Researcher: The target is recombination endonuclease VII from Actinomycetes, possibly just one domain of it, and the binder is a 94-residue minibinder.

Target sequence: MTTLTDIPTGLARRFYDPTGTRYRFPTYPYRSAPAGLATRRQLRAAGLRPAGHDPVAQILWRRGKRVAYLYRIDLAAPKRVATPAQREAIAKALRARRICRVCGLVQTYYIPRRYGCCLDCHGGH

Starting binder: GPSEEERENRQVLRDFEAVMEENPELFARMLRAAGVTREQMMQLLEIMIRDPESPEFERLRARLGVSEADFDAILRELYRLAHERAEREARRAQ

Predicted starting complex, target first:
């Protein structure tokens, strides 16, 4: 029977590595991340975004097959909310991307940049 | 394989028990604040360690009235102290 004192490597294999010595990045098991850090999903649920800041740690689980990056909450920014004018401008731009320059018809898909025309105009050739 | 993972899970749980025994006043305060007995905490830990995404864990936690914040605080302390304990043992073995 292994004594409780024989499991220093067991914790590292369980992804508890706050200094990043084993995984080369501060690493925590599922649910064990320190206060003040959040995953992108957790930030999104709180109405926040990483705002261009890099993650500072990670969560690993399921034998390392699953990873979630951790961001400082105090560096996060509120989500951007598109105004009605911004939504209208986006819709207009997206519609323009569906207009074939050859036939002038609005397609249900974006005009392939490679062809410069809709599939009907290109495939007819 | 699965049997090695099961042995590792059991060892982590034994390490947590040893940490609680070595720090009885700390964990008595934390368990009291969480409104949970040591036995109930170990039940929660066993489920979570075996399957971190388990709906069974969330159902038991809710039934026992343990907040996510209180459970996570205890889990963080268990990992921190088990890590310190393991480092002491590694130094003695050198």
């Amino acid at each position: 029977m292994t004594t409780l004192t024989d499991i220093p490597t067991g914790l590292a294999r369980r992804f508890y590595d706050p200094t990043g010595t084993r995984y080369r990045f501060p690493t925590y098991p599922y649910r064990s991340a320190p206060a003040g850090l959040a995953t992108r999903r957790q930030l999104r649920a709180a109405g926040l975004r990483p705002a261009g800041h890099d993650p500072v740690a990670q969560i690993l689980w399921r034998r390392g097959k699953r990873v979630a990056y951790l961001y400082r909450i105090d560096l996060a920014a509120p989500k951007r909310v598109a105004t009605p004018a911004q939504r209208e401008a986006i819709a207009k731009a997206l519609r323009a991307r569906r207009i074939c320059r050859v036939c002038g018809l609005v397609q249900t898909y974006y005009i392939p940049r490679r062809y410069g025309c809709c599939l009907d105009c290109h495939g007819g050739h | 394989g699965p049997s090695e993972e099961e042995r590792e899970n059991r060892q982590v749980l034994r390490d947590f028990e040893a940490v609680m025994e070595e720090n009885p006043e700390l964990f008595a305060r934390m368990l009291r604040a969480a409104g949970v007995t040591r036995e109930q905490m170990m039940q929660l830990l066993e489920i979570m360690i075996r399957d971190p995404e388990s709906p069974e864990f969330e159902r038991l936690r809710a039934r026992l009235g343990v907040s996510e914040a209180d459970f996570d605080a205890i889990l963080r302390e268990l990992y921190r102290l088990a890590h310190e304990r393991a480092e002491r043992e590694a130094r003695r073995a050198q």

Where does the binder sit?

Modeller: On a site made mostly of loops. Binder helix 1 meets target Arg14, a binder loop lies against target Tyr30 and Trp61, and helix 5 runs past target Leu11, Tyr16 and the stretch from Pro29 to Pro34. Every structure and binding outcome here is computed, with nothing measured. Each step makes one change to the parent, the best design so far.

Researcher: Before I order R7E, is it predicted to hurt binding?

Modeller: No, it's essentially neutral. The pose shifts, but neither arginine nor glutamate at this helix 1 position holds a steady contact with the target. The parent stays.

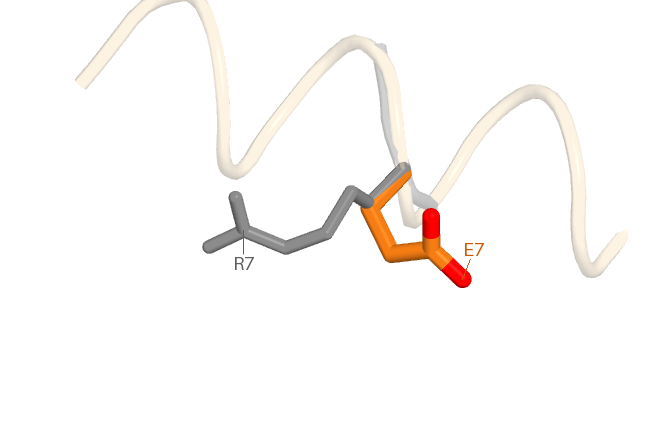
R7E, with no target residue near enough to draw; close-ups show the old side chain gray, the new one orange and target residues blue. In every panel, a dashed line is a polar contact in that particular model; the description keeps to bonds found in a majority of the models.

Researcher: True or false: D72N would boost predicted affinity.

Modeller: True, it goes up. Binder Asp72, in helix 5, forms a salt bridge with target Arg31. Asparagine keeps only the packing, but binder Glu68 picks up a bridge to Arg31, and binder Arg61 no longer brings its positive charge close. Binder Ile49 also gains a backbone hydrogen bond to target Arg14, and binder His83 reaches target Pro18. The arrangement of charges around Arg31 may simply be better. This becomes the parent.

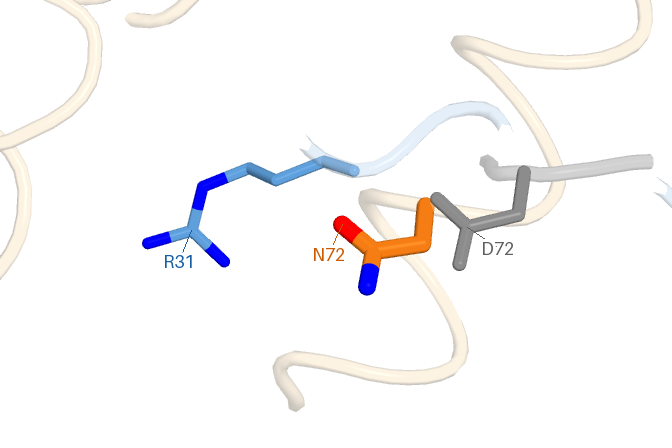
D72N beside target Arg31.

Researcher: What verdict would you give Y79K?

Modeller: Strongly unfavourable; predicted binding falls sharply. Binder Tyr79, in helix 5, nestles among target Leu11, Tyr16, Pro29 and Ser32. With lysine, no reliable docked arrangement emerges. A flexible, charged chain is probably a poor substitute for a ring in this largely nonpolar patch.

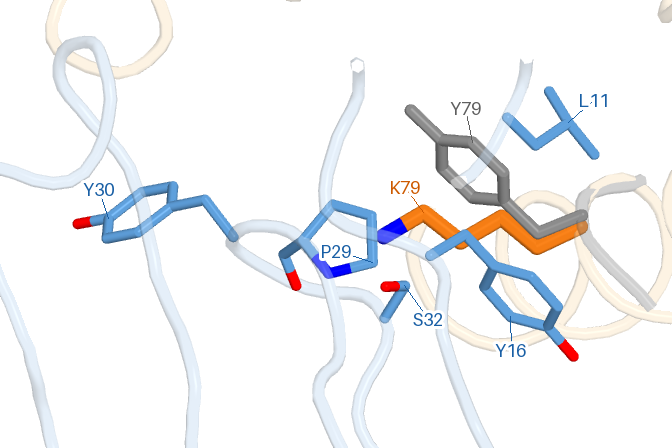
Y79K amid target Leu11, Tyr16, Pro29, Tyr30 and Ser32.

Researcher: Does P52E impair binding in the model?

Modeller: No, it improves it. Pro52, in the binder's loop, rests against target Tyr30. Glutamate touches both Tyr30 and Trp61 as the pose shifts, although binder His83 leaves target Pro18. Longer reach or a freer backbone could explain the gain. P52E joins D72N in the parent.

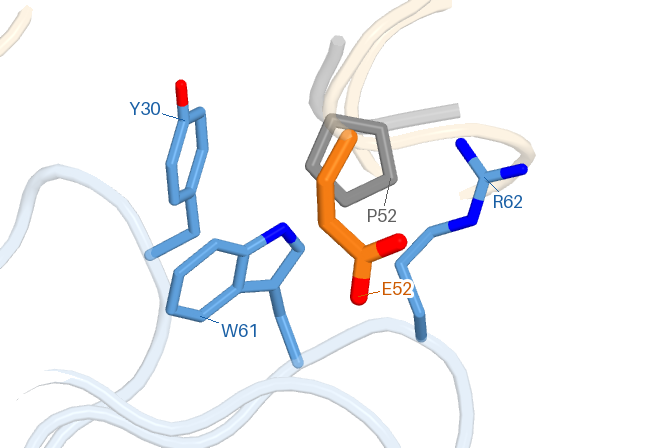
P52E with target Tyr30, Trp61 and Arg62.

Researcher: Should I expect E52W to hurt?

Modeller: Yes, predicted binding suffers badly. Tryptophan keeps target Tyr30 but trades Trp61 for Arg14 and Pro29, while binder Ala86 meets target Pro8. The bulky ring may not fit where glutamate lies, and its new contacts don't compensate. Glu52 stays.

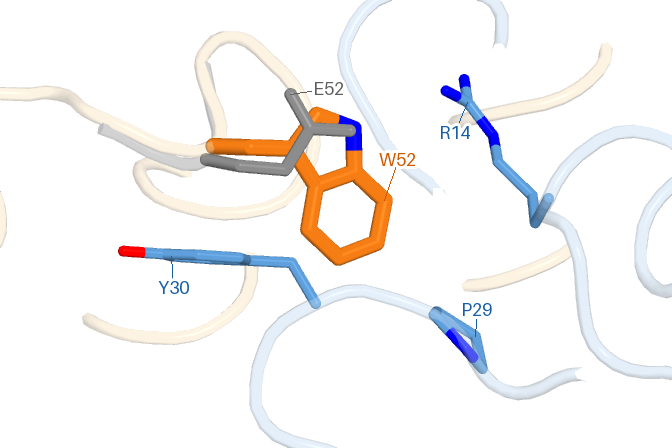
E52W with target Arg14, Pro29 and Tyr30.

Researcher: True or false: Y79L would raise computed affinity.

Modeller: False; it goes down. Leucine holds on to target Tyr16 and Pro29 but lets go of Leu11 and Ser32. Binder Val12 also loses target Arg14, despite gains by binder Glu52 and His83. Leucine is suitably nonpolar, but seems too small to span the patch.

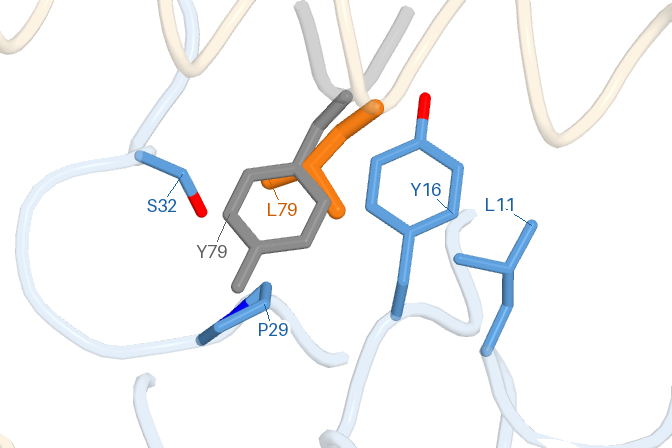
Y79L among target Leu11, Tyr16, Pro29 and Ser32.

Researcher: And your verdict on N72H?

Modeller: Unfavourable; modelled binding drops. Histidine lies against target Arg31 as asparagine does, but binder Glu68 loses its salt bridge there. That may outweigh the contacts that binder Glu52, Leu75 and Arg76 gain along the same target loop.

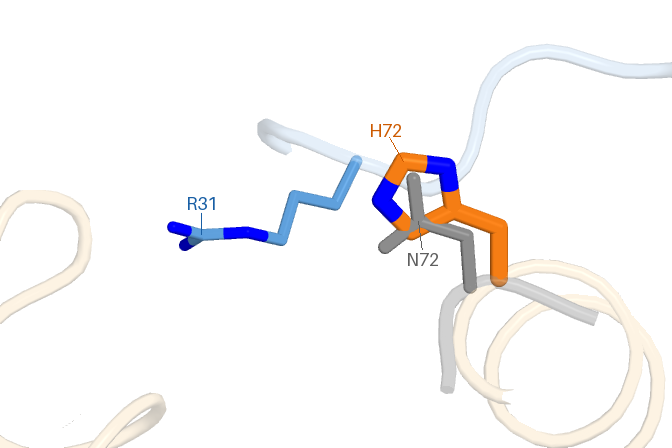
N72H beside target Arg31.

Researcher: Does E21D impair predicted binding?

Modeller: No, it's left intact. This helix 1 position has no lasting target contact with either acid, so shortening it offers nothing, and the parent is kept.

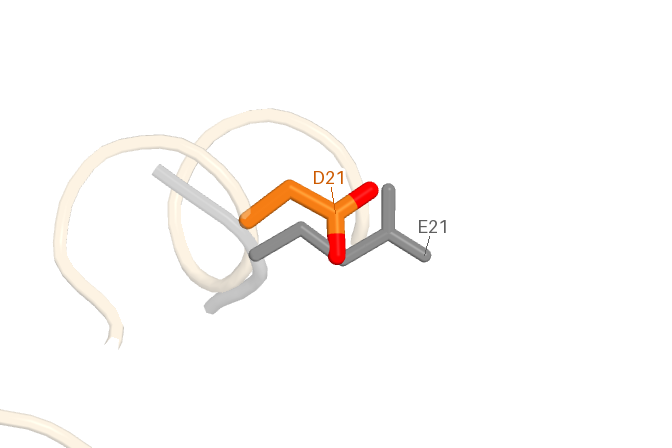
E21D, with no target residue close enough to draw.

Researcher: Before Y79M goes on the order sheet, is it expected to do harm?

Modeller: Yes, a great deal. The tyrosine's packing against target Leu11, Tyr16, Pro29 and Ser32 gives way to a complex that cannot be placed with confidence. Methionine is nonpolar too, so the broad, rigid shape of the ring probably matters.

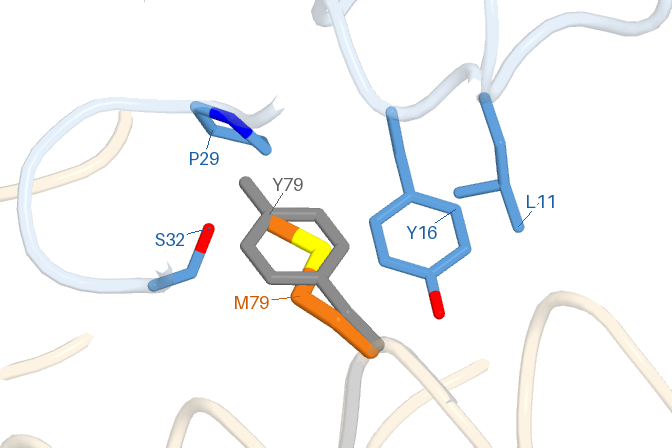
Y79M among target Leu11, Tyr16, Pro29 and Ser32.

Researcher: True or false: L75M would strengthen modelled binding.

Modeller: False; it weakens. Binder Leu75, in helix 5, supports target Arg31, whereas methionine lies against Ser32 instead. Binder Glu52 and Arg76 add hydrogen bonds, but the bridge from binder Glu68 to Arg31 disappears again. Leucine may help hold that arginine in position.

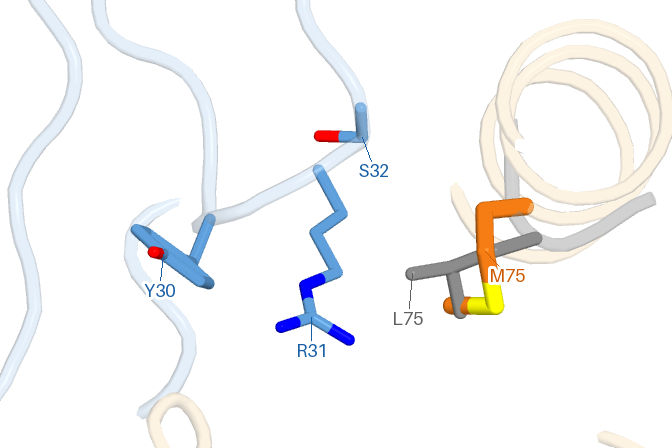
L75M with target Tyr30, Arg31 and Ser32.

Researcher: How would you judge E58N?

Modeller: Neutral; predicted binding is flat. Binder Glu58, in helix 4, forms a salt bridge with target Arg31, which asparagine only grazes. This bridge looks dispensable, perhaps because Glu68 still supplies a countercharge. With no gain, Glu58 stays.

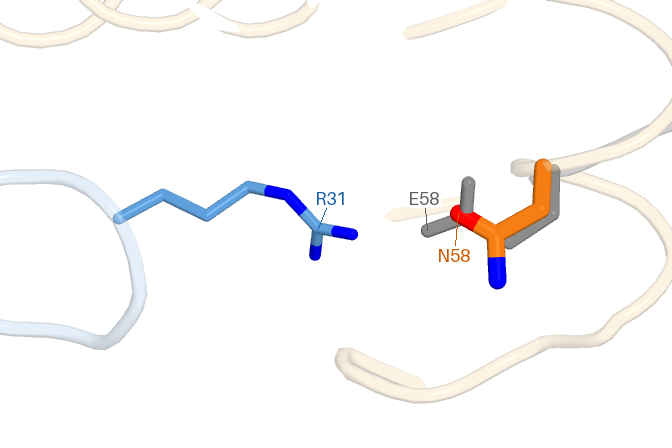
E58N near target Arg31.

Researcher: Does Y79K impair binding on the present parent, which carries Glu52?

Modeller: Yes, predicted binding is severely impaired. Once more the ring's contacts with target Leu11, Tyr16, Pro29 and Ser32 are replaced by no dependable pose. The improved loop doesn't rescue it.

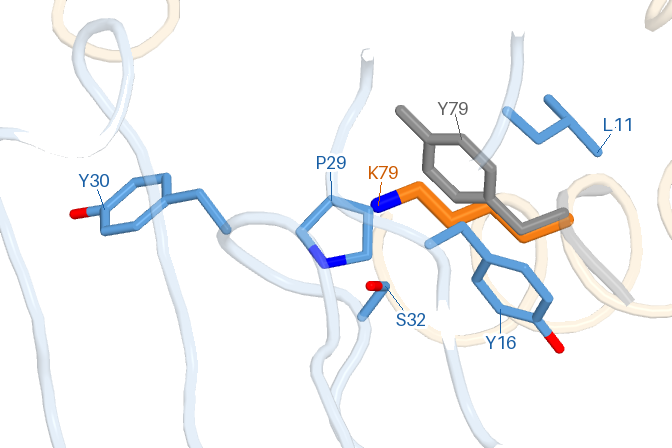
Y79K with target Leu11, Tyr16, Pro29, Tyr30 and Ser32.

Researcher: Would you expect I49W to hurt?

Modeller: Yes, computed binding suffers heavily. Binder Ile49, in helix 3, hydrogen-bonds through its backbone to target Arg14, while tryptophan makes no stable contact. The pose moves: binder Asn9 loses Arg14 and binder Tyr79 loses target Leu11, though binder Asn72 gains a hydrogen bond to target Arg31. Side-chain bulk can apparently disrupt even a backbone contact.

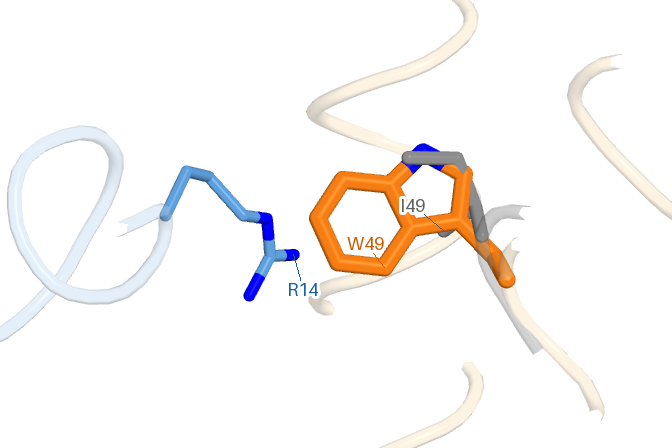
I49W near target Arg14.

Researcher: True or false: H83L would boost predicted affinity.

Modeller: False; it falls. Binder His83, in helix 5, leans on target Tyr16, and leucine adds Leu11 and Pro18. Binder Glu52 also gains a salt bridge to target Arg14, and binder Ala86 touches target Pro8. The contacts don't explain this loss. His83 stays.

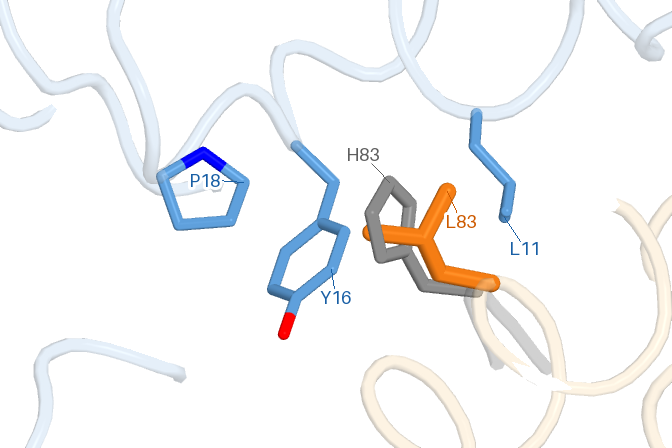
H83L with target Leu11, Tyr16 and Pro18.

Researcher: What's the verdict on E68L?

Modeller: Unfavourable; predicted binding goes down. Leucine at this helix 5 position still touches target Arg31 but cannot form glutamate's salt bridge. Together with N72H and L75M, this suggests the bridge matters more than the one from Glu58.

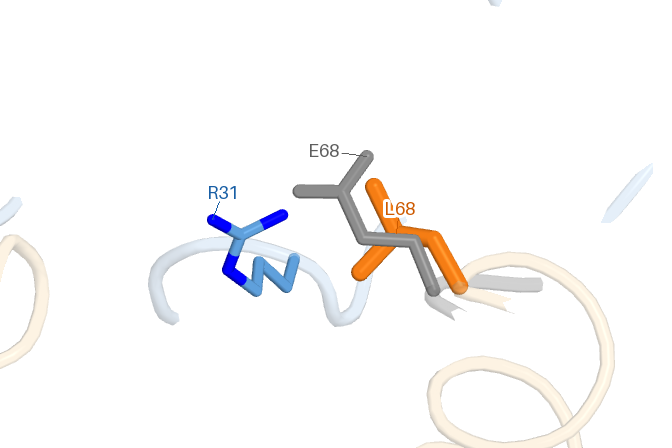
E68L beside target Arg31.

Researcher: Does N72Y impair modelled binding?

Modeller: No, it holds steady. Tyrosine also lies against target Arg31. Binder Phe57, Glu58 and Phe71 lose that arginine, while binder Glu52 gains target Arg14 and Arg62, and binder His83 gains target Pro18. The Glu68 bridge survives, which may be why tyrosine is tolerated where histidine isn't. Asn72 stays.

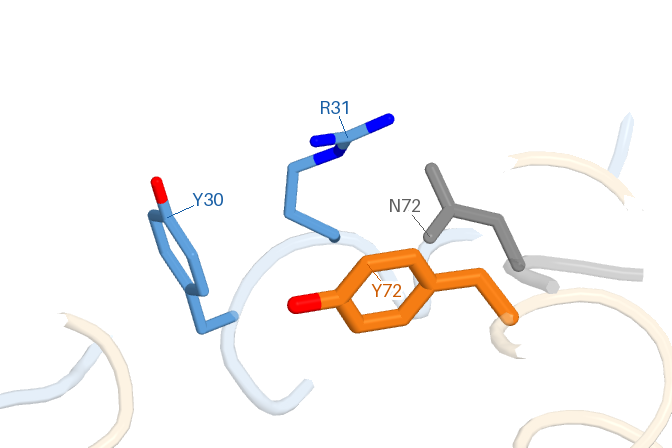
N72Y with target Tyr30 and Arg31.

Researcher: Before I order E87Q, is it predicted to cost any binding?

Modeller: No, it actually helps. Binder Glu87, late in helix 5, has no steady partner. Glutamine packs against target Asp6 and Ile7, hydrogen-bonding to Asp6 and the Ile7 backbone. Binder His83 now bonds to Asp6 too, and binder Ala86 and Ala90 meet target Thr9 and Ile7. Swapping an acid for an amide plausibly removes repulsion from Asp6 and supplies a hydrogen-bond donor. This is the new parent.

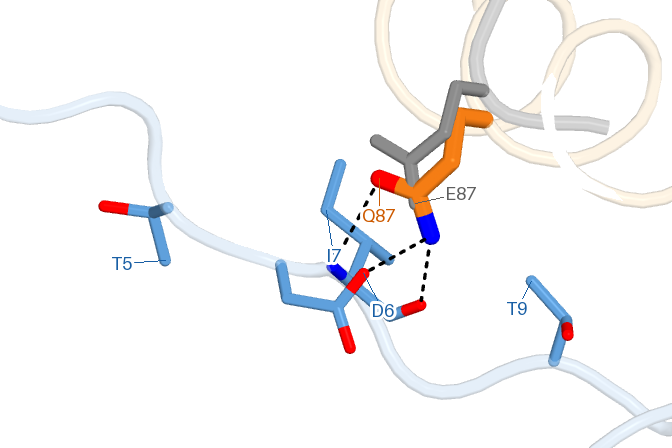
E87Q with target Thr5, Asp6, Ile7 and Thr9.

Researcher: True or false: V12L would lift computed affinity.

Modeller: False; it stays level. Both residues at this helix 1 position touch target Arg14. Binder Ile49 loses its bond to Arg14 and binder Glu53 its bridge to target Arg66, at no evident cost. The parent keeps Val12.

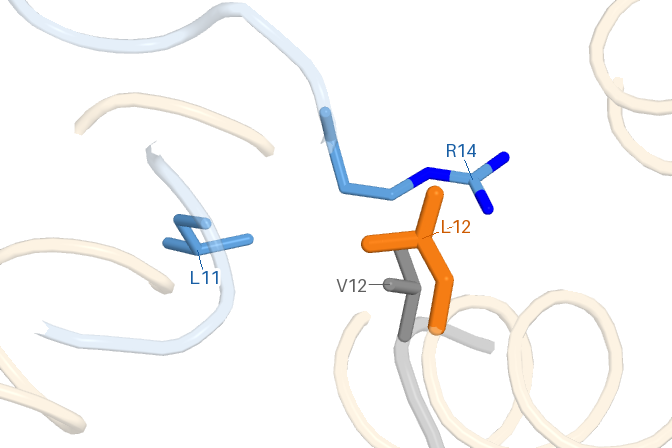
V12L with target Leu11 and Arg14.

Researcher: What verdict does Q87Y get?

Modeller: Unfavourable; predicted binding declines. Tyrosine retains the packing on target Ile7 but neither of glutamine's hydrogen bonds. Binder His83 loses target Asp6, and binder Glu53 loses target Arg66. The amide's reach and geometry seem to matter beyond its lack of charge, so Gln87 stays.

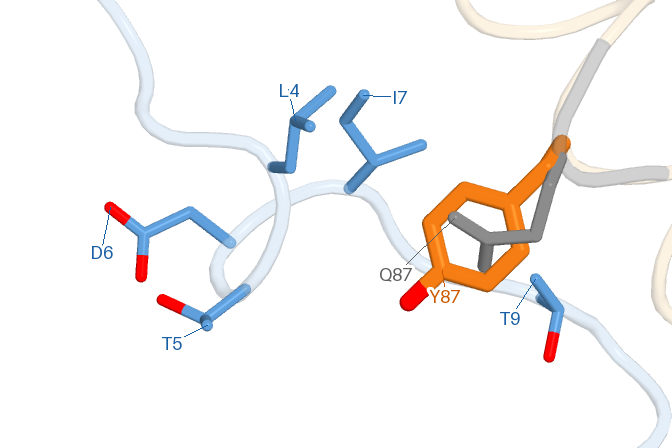
Q87Y with target Leu4, Thr5, Asp6, Ile7 and Thr9.

Researcher: Which design comes out best overall?

Modeller: The one carrying P52E, D72N and E87Q. It is predicted to bind far better than the start, with a confidently modelled interface.

Final binder: GPSEEERENRQVLRDFEAVMEENPELFARMLRAAGVTREQMMQLLEIMIRDEESPEFERLRARLGVSEADFNAILRELYRLAHERAQREARRAQ

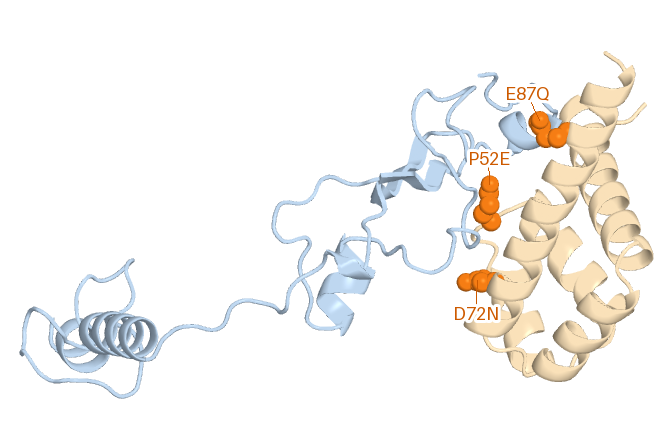
The final complex, with the target pale blue, the binder pale orange and side chains that differ from the start as orange spheres.

Researcher: So what does this target want from a binder?

Modeller: The predictions favour tyrosine at binder position 79, spanning target Leu11, Tyr16, Pro29 and Ser32. Around target Arg31, they favour glutamate at 68, leucine at 75 and neutral asparagine at 72, where tyrosine is tolerated. Binder Glu52 suits target Tyr30 and Trp61, and binder Ile49 suits the approach to target Arg14. Binder Gln87, alongside His83, provides hydrogen bonds to the target's N-terminal stretch around Asp6.

They argue against lysine, leucine or methionine at 79, tryptophan at 49 or 52, leucine at 83, glutamate or tyrosine at 87, and changes that break the Glu68 salt bridge. The changes at 7, 12, 21 and 58 make little predicted difference, and extra contacts alone are no assurance of a better design.